The binder covers a surface of [ribosomal protein bS18]-alanine N-acetyltransferase from Rhodobacterales that is formed mainly by strands, with adjoining helices and loops, and that mixes aromatic, aliphatic and charged side chains. The binder is a 116-residue nanobody (VHH) that meets this surface with all three of its variable loops, CDR1, CDR2 and CDR3.

Target sequence: MTPEALAALTHRAYRHLTPWSAAQFSQSLSNPHSLLATTEHAFVLGQIIVDEAEILALATDPDRQRTGEASRALTAFHTQAAARGATRVFLEVAAANDAARAFYSGQGYTRVGLRRAYYPRPDGTRDDAVIMSRSLP

Starting design: EVKLVESGGGLVQPGGSLRLSCAASGSSFILSRMGWYRQTPGKQRDLVADITVFGITNYGDSVKGRFTISRDNTKNTVYLQMNSLKPEDTAVYYCYGELLGRLEYWGQGTQVTVSS

Predicted structure:
């Protein structure tokens, strides 16, 4: 998937964010620690930090959700990360993002931490970040 | 080793603006989260703003609407645009960075003073 295709997919998938441009993807991918795994309609972008990996973004075409694209992209990411020597993968999801948390749990991830970087919400509650991890392979 | 270096602090009048910068060096890893905390003497560091590699932002209540955080991932640099500054914004501002959701890095701090 080209930087242009990644930017287009991100623009469609991330409604709450300023999506990365093609140039930003190209620059990120030039980093030798980066790892990008793709399917036709999904990607996982992360980095290899010595013997661990971190997922920085996962996106699926909103018209292709529940087709297994995200699962296949994540499986490809795990395979390639393990080939580069990673023995564990870490990621962060918002505590309120039940769908993402359920997805990663179904992929063998478990909660290993809680970030207490509290986001105020209109209802007076605070939103935490959940740190999840799994072993590789 | 990751080092965080802040710049852009100083003295400014109420209602004025400042732009803080913080560059990470010593590693080519992209910090998964970067941001700013501030501290007045005798108090805990309070979140001002942070931003993830893909631009998810979080702001402290007292700065929402007045401050804007941004980052340049190719320079591993985070910026804080501070507008409509108030005397209550006077503090030492610390750059913060993170990897793997738990490895934390802190700058030495830069003083921001809002005074007539």
């Amino acid at each position: 998937m080209t930087p242009e295709a990644l930017a287009a997919l991100t623009h469609r998938a991330y409604r709450h964010l300023t999506p990365w441009s093609a140039a930003q993807f190209s620059q990120s991918l030039s980093n030798p620690h980066s790892l990008l795994a793709t399917t036709e309609h999904a990607f996982v972008l992360g980095q290899i930090i010595v013997d661990e990996a971190e997922i920085l973004a996962l996106a699926t075409d909103p018209d292709r959700q529940r087709t297994g694209e995200a699962s296949r992209a994540l499986t490809a990411f795990h395979t390639q990360a393990a080939a580069r020597g990673a023995t564990r993968v870490f990621l962060e999801v918002a505590a309120a993002n039940d769908a993402a948390r359920a997805f990663y749990s179904g992929q063998g991830y478990t909660r290993v931490g809680l970030r207490r970087a509290y986001y105020p919400r209109p209802d007076g509650t605070r939103d935490d970040a959940v740190i999840m991890s799994r072993s590789l392979p | 080793e990751v080092k965080l270096v802040e710049s852009g602090g100083g003295l400014v009048q109420p209602g004025g603006s400042l732009r803080l910068s913080c560059a990470a060096s010593g590693s080519s890893f992209i910090l998964s989260r970067m941001g700013w905390y501030r501290q007045t003497p005798g108090k805990q560091r309070d979140l001002v703003a942070d931003i993830t590699v893909f631009g998810i932002t979080n702001y402290g209540d007292s700065v929402k609407g007045r401050f804007t955080i941004s980052r340049d991932n190719t320079k591993n640099t985070v910026y804080l645009q501070m507008n409509s500054l108030k005397p209550e914004d006077t503090a030492v501002y610390y750059c913060y960075g993170e990897l793997l959701g738990r490895l934390e890095y802190w700058g030495q701090g830069t003083q921001v003073t809002v005074s007539s």

All structures and effects on binding are computed predictions rather than measurements. Residues are numbered sequentially along each chain, not by an antibody scheme, and belong to the binder unless assigned to the target. Each trial mutates the working design, the best so far, and is compared with it.

## Trial 1: V53M/R102F

V53 in CDR2 lies against target W20 and L56, with a backbone hydrogen bond to the former. R102 in CDR3 forms a salt bridge with target E52 and rests on target F90. With V53M/R102F present, the binder's hold is predicted to loosen. Both replacements keep the nonpolar contacts, but the hydrogen bond and salt bridge disappear, which may explain the decline. Neither is kept.

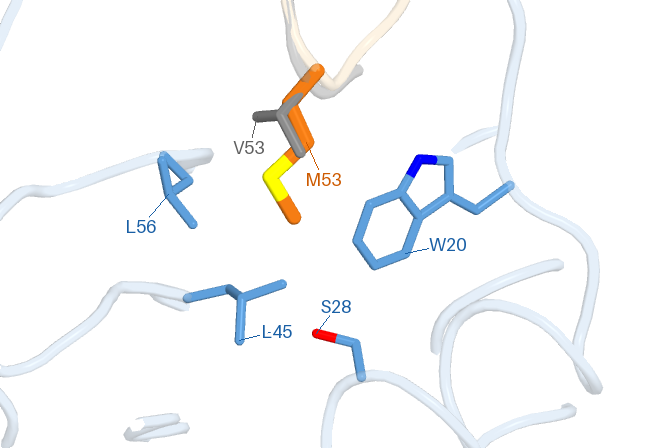
V53M, with the old side chain in gray, the new in orange, and target W20, S28, L45 and L56 in blue. The close-ups each come from a single predicted structure, whose polar contacts are dashed; a bond that most other predictions lack is treated as absent in the text.

## Trial 2: V53A/R102S

Smaller residues replace the same pair, V53 beside target W20 and L56 and R102 beside target E52 and F90. On the modelled evidence, V53A/R102S is a loss for binding. A53 keeps only the backbone bond, S102 hydrogen-bonds to target E52, and the binder shifts position. Reduced packing is a plausible cause, and the pair is discarded.

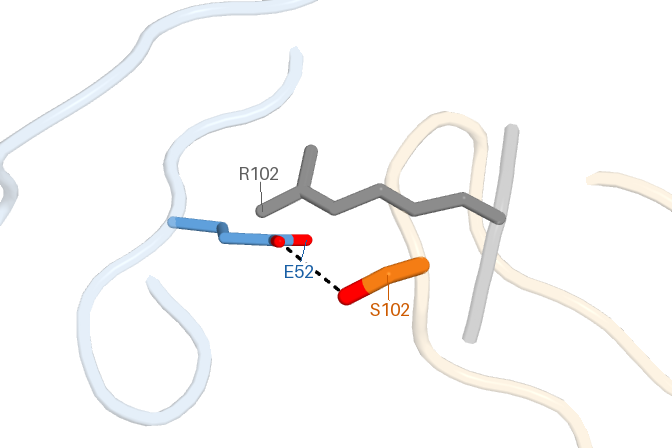
R102S and target E52, with the old binder laid onto the new pose.

## Trial 3: F54L/E98S

F54 in CDR2 sits among target Y14, W20, F25, L45 and A57. E98 in CDR3 pairs with target R115 but lies near the like-charged target E92. Predicted affinity with F54L/E98S shows no real departure from the working design, which stays. L54 retains target Y14 and A57, while S98 only grazes the charged pair. Relief of repulsion may offset the lost contacts, or both changes may matter little.

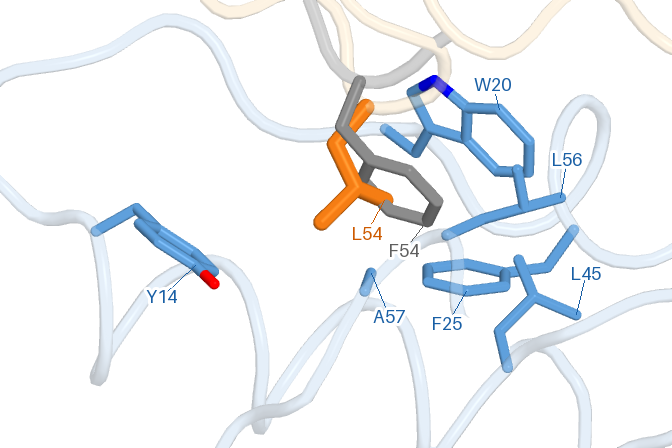
F54L among target Y14, W20, F25, L45, L56 and A57.

## Trial 4: Y59W/Y96R

Y59 in CDR2 has no consistent target contact, and Y96 in CDR3 only brushes target R115. With Y59W/Y96R introduced, computed affinity falls sharply, and the pair is rejected. The variant cannot be placed reliably on the target, and the sparse original contacts do not explain the loss.

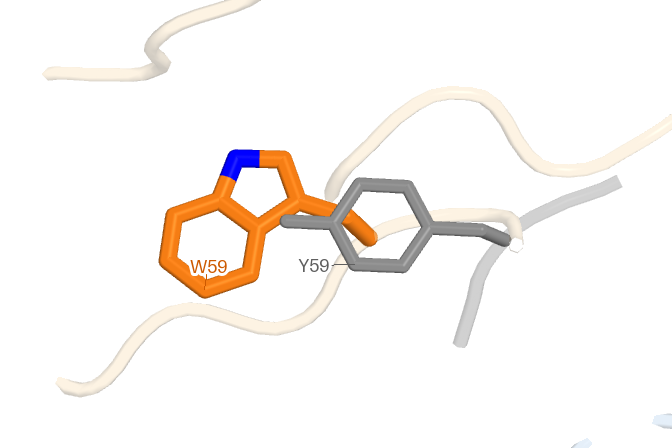
Y59W, with no target residue close enough to be drawn.

## Trial 5: I30S/L99G

I30 in CDR1 makes a backbone hydrogen bond to target Q47, and L99 in CDR3 leans on target I49. The complex bearing I30S/L99G is expected to be much looser, so the working design stands. No dependable binding geometry emerges. Removing two hydrophobic side chains and adding a flexible glycine may leave the loops poorly organized.

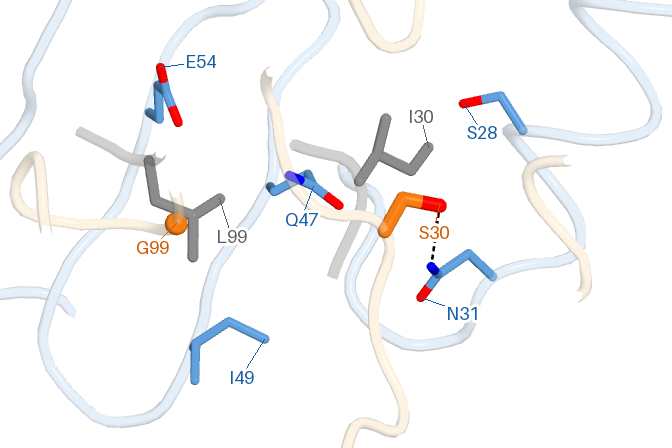
I30S and L99G with target S28, N31, Q47, I49 and E54.

## Trial 6: S28T/L100F

Binder S28 in CDR1 hydrogen-bonds to target N31 and H33. L100 in CDR3 contacts target I49, E52, E54 and F90. S28T/L100F is predicted to make a tighter binder, and both mutations are carried forward. T28 preserves the hydrogen bonds, while F100 keeps the leucine's contacts and adds target A53. The ring probably fills this site more fully, although its effect is not isolated.

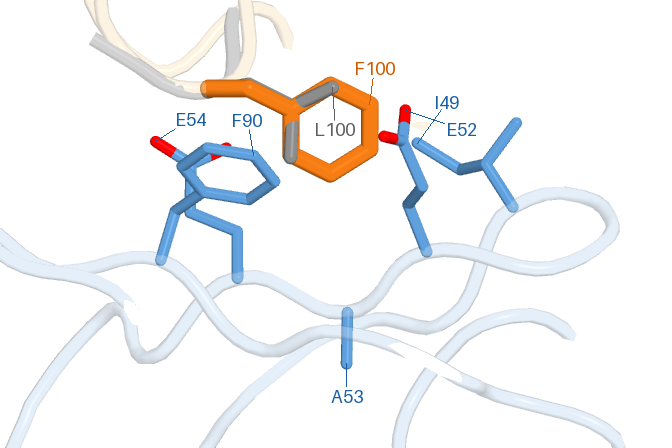
L100F with target I49, E52, A53, E54 and F90.

## Trial 7: D50Y/L99G

In the working design, D50 in CDR2 touches and hydrogen-bonds to target Y118, and L99 still meets target I49. Provided D50Y/L99G is present, the modelled hold loosens greatly, and the pair is dropped. The variant has no reliable placement. L99G is common to two large losses, which casts suspicion on it, but a bulky Y50 could also crowd the interface.

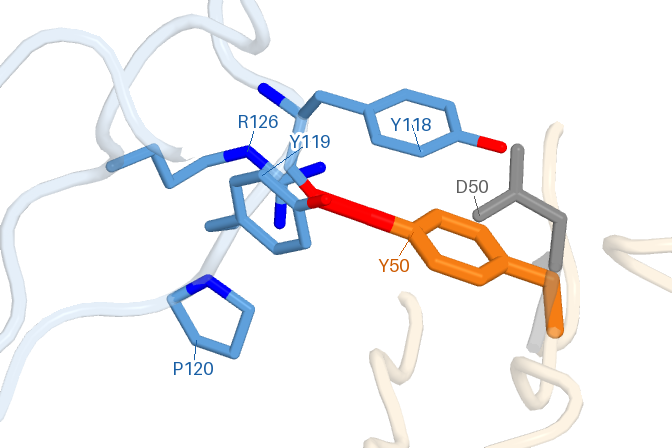
D50Y with target Y118, Y119, P120 and R126.

## Trial 8: D50T/R102G

This trial removes the charges of D50, beside target Y118, and R102, beside target E52 and F90. As computed, D50T/R102G is a loss for binding and is not retained. T50 keeps the hydrogen bond without the packing, and G102 only skims target R115. The likely cost is giving up contacts at both sites with almost nothing in return.

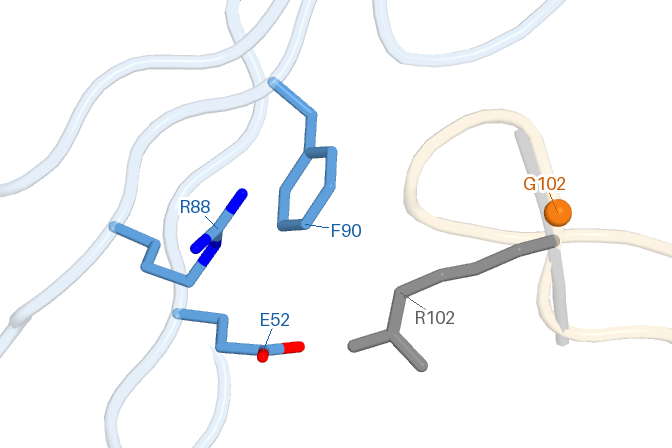
R102G with target E52, R88 and F90.

## Trial 9: F54L/L99F

F54 now contacts target Y14, W20, F25 and A57, and L99 contacts target I49. Predicted affinity with F54L/L99F declines from the working design, which is unchanged. L54 reaches only target L56 and A57, F99 finds no new partner, and T28 loses its bond to target H33. Leaving the aromatic pocket may contribute, but F54L is tolerated in trial 3, so L99F or the differing background may matter too.

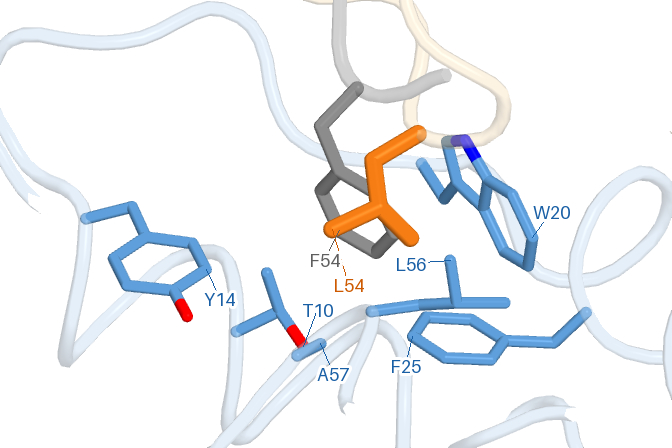
F54L with target T10, Y14, W20, F25, L56 and A57.

## Trial 10: R33T/D50P

R33 in CDR1 forms a salt bridge with target E92, lies against target R115 and, like D50, hydrogen-bonds to target Y118. With R33T/D50P introduced, computed affinity falls, and the pair is set aside. Both new residues touch target Y118, but the bridge is gone and proline makes no hydrogen bond. A new salt bridge between binder E104 and target R115 apparently does not compensate.

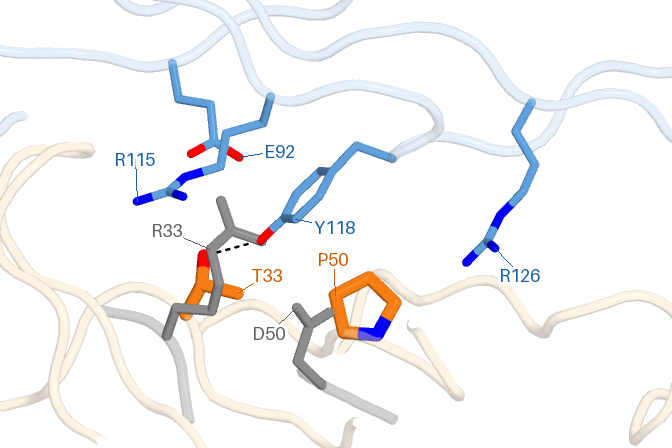
R33T and D50P with target E92, R115, Y118 and R126.

## Trial 11: F29M/F100E

F29 in CDR1 rests on target H33 and I49, and F100 occupies the site lined by target I49, E52, A53, E54 and F90. The complex bearing F29M/F100E is predicted to be far looser, and neither mutation is kept. Its geometry is too uncertain to assign contacts. Glutamate would replace a nonpolar ring with a negative charge beside two target acids, a plausible penalty, though F29M may share responsibility.

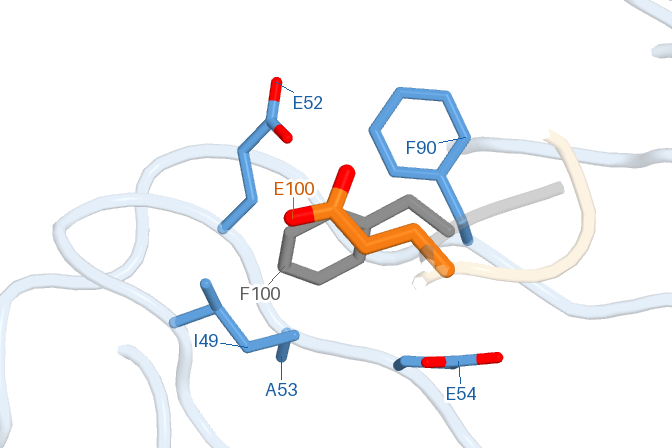
F100E with target I49, E52, A53, E54 and F90.

## Trial 12: F29Y/I30W

F29 touches target H33 and I49, while its neighbor I30 offers only a backbone bond to target Q47. F29Y/I30W is expected to give a tighter binder and joins the working design. Y29 keeps the same partners. W30 retains the bond and spreads across target S28, N31, S34, Q47 and L56. The broad indole plausibly supplies the gain, despite T28 losing its bond to target N31, but Y29 may also help.

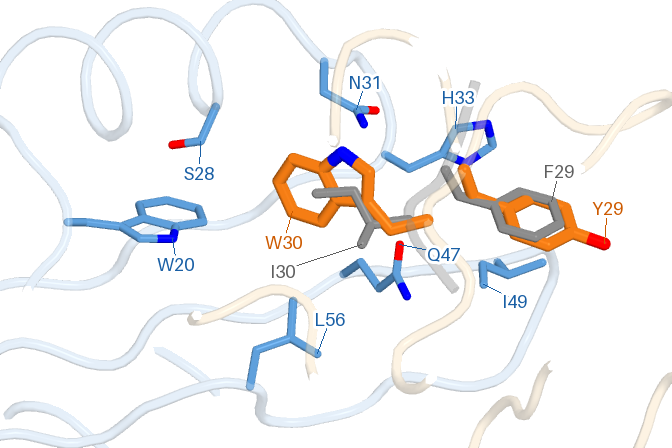
I30W and F29Y with target W20, S28, N31, H33, Q47, I49 and L56.

## Trial 13: S32N/E98T

S32 in CDR1 hydrogen-bonds to target E54, and E98 remains near target R115 and E92. Provided S32N/E98T is present, the predicted hold tightens, and both mutations are adopted. N32 lies against target E54 and L56, while T98 scarcely reaches target R115. Hydrogen bonds form from T28, R33 and G101 to target N31, Y119 and R115, respectively. Added packing, these bonds and reduced repulsion from target E92 may together outweigh the lost salt bridge.

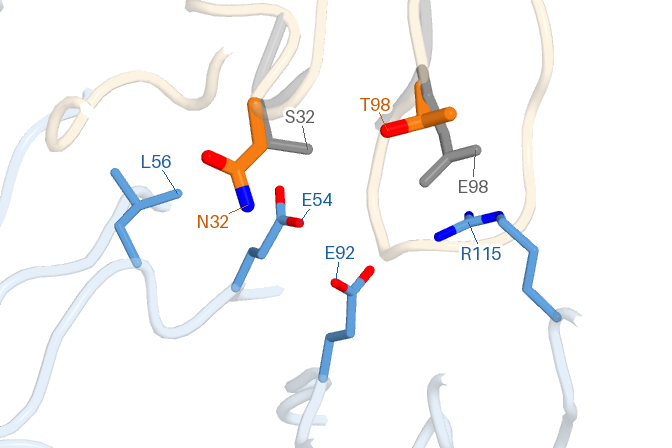
S32N and E98T with target E54, L56, E92 and R115.

## Trial 14: T28L/R102M

T28 bonds to target N31 and H33, and R102 engages target E52 and F90. By prediction, T28L/R102M is about neutral for binding, and it is not adopted. L28 keeps only the backbone bond to target N31, and M102 moves to target I131. The salt bridge thus seems dispensable in this setting, perhaps because a new nonpolar contact replaces it.

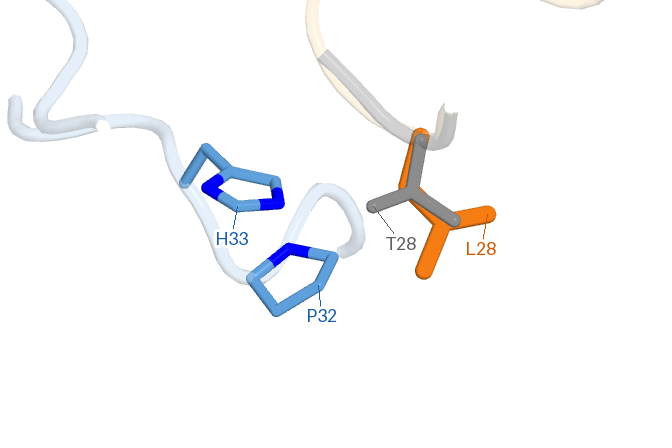
T28L with target P32 and H33.

## Trial 15: G101R/R102L

G101 in CDR3 makes a backbone hydrogen bond to target R115, and the adjacent R102 meets target E52 and F90. Computed affinity with G101R/R102L shows a steep decline from the working design, which stands. R101 takes over target E52 and F90 but approaches the like-charged target R88, while L102 turns to target G113 and I131. The binder shifts and loses some CDR1 contacts, suggesting that glycine permits a loop shape that arginine disfavors.

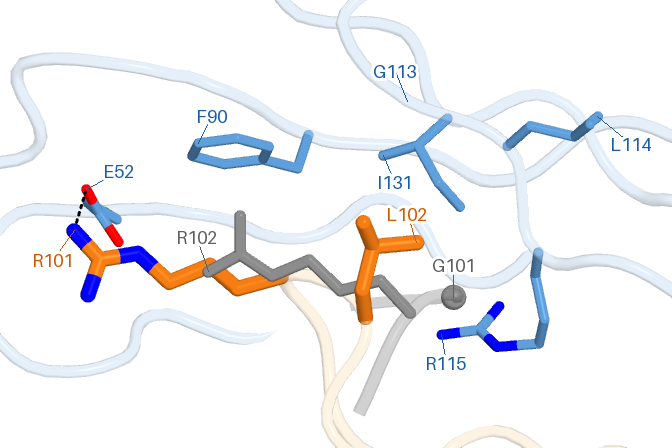
G101R and R102L with target E52, F90, G113, R115 and I131, the old binder laid onto the new pose.

## Trial 16: Y29S/D50K

Y29 covers target H33 and I49, and D50 bonds to target Y118. With Y29S/D50K introduced, predicted affinity falls steeply, and the pair is rejected. No trustworthy arrangement of the complex is obtained. Serine is probably too small to replace the ring, and lysine reverses a charge in a region containing target R126; either could be responsible.

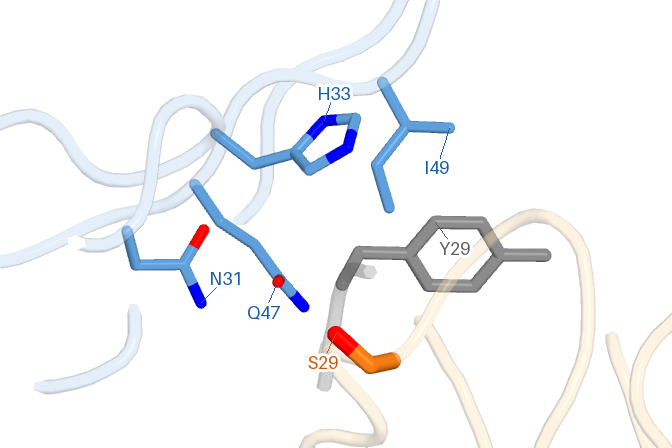
Y29S with target N31, H33, Q47 and I49, the variant laid onto the earlier design's pose.

## Final design and target preferences

The best design is that of trial 13, carrying S28T/F29Y/I30W/S32N/E98T/L100F. It is predicted to bind far better than the starting design, and its interface is modelled with confidence.

Final sequence: EVKLVESGGGLVQPGGSLRLSCAASGSTYWLNRMGWYRQTPGKQRDLVADITVFGITNYGDSVKGRFTISRDNTKNTVYLQMNSLKPEDTAVYYCYGTLFGRLEYWGQGTQVTVSS

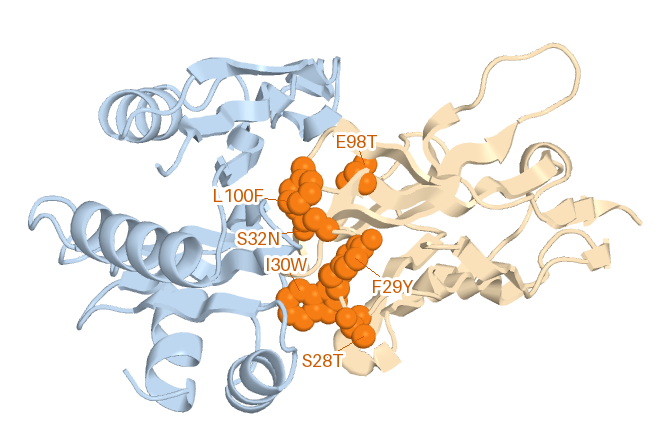
The final complex, with the target in pale blue, the binder in pale orange and side chains that differ from the start as orange spheres.

The predictions favor large aromatic side chains at four binder positions: Y29 on target H33 and I49, W30 beside target Q47 and L56, F54 in the pocket around target Y14, W20 and F25, and F100 against target I49 and F90. Aliphatic V53 and L99 support this packing. Polar partners complete the interface, with R33 at target E92, D50 at target Y118 and framework D61 at target R126. N32 and an uncharged T98 are favored as a pair. R102 suits target E52, although methionine is tolerated alongside T28L.

Because every mutation is tested in a pair, single-position preferences remain inferences. The predictions argue against losing the ring at binder position 29, placing an acid at 100, glycine at 99 or a large residue at 101, replacing D50, and altering Y59 and Y96 together. They favor extending nonpolar contact while preserving most of the surrounding hydrogen bonds.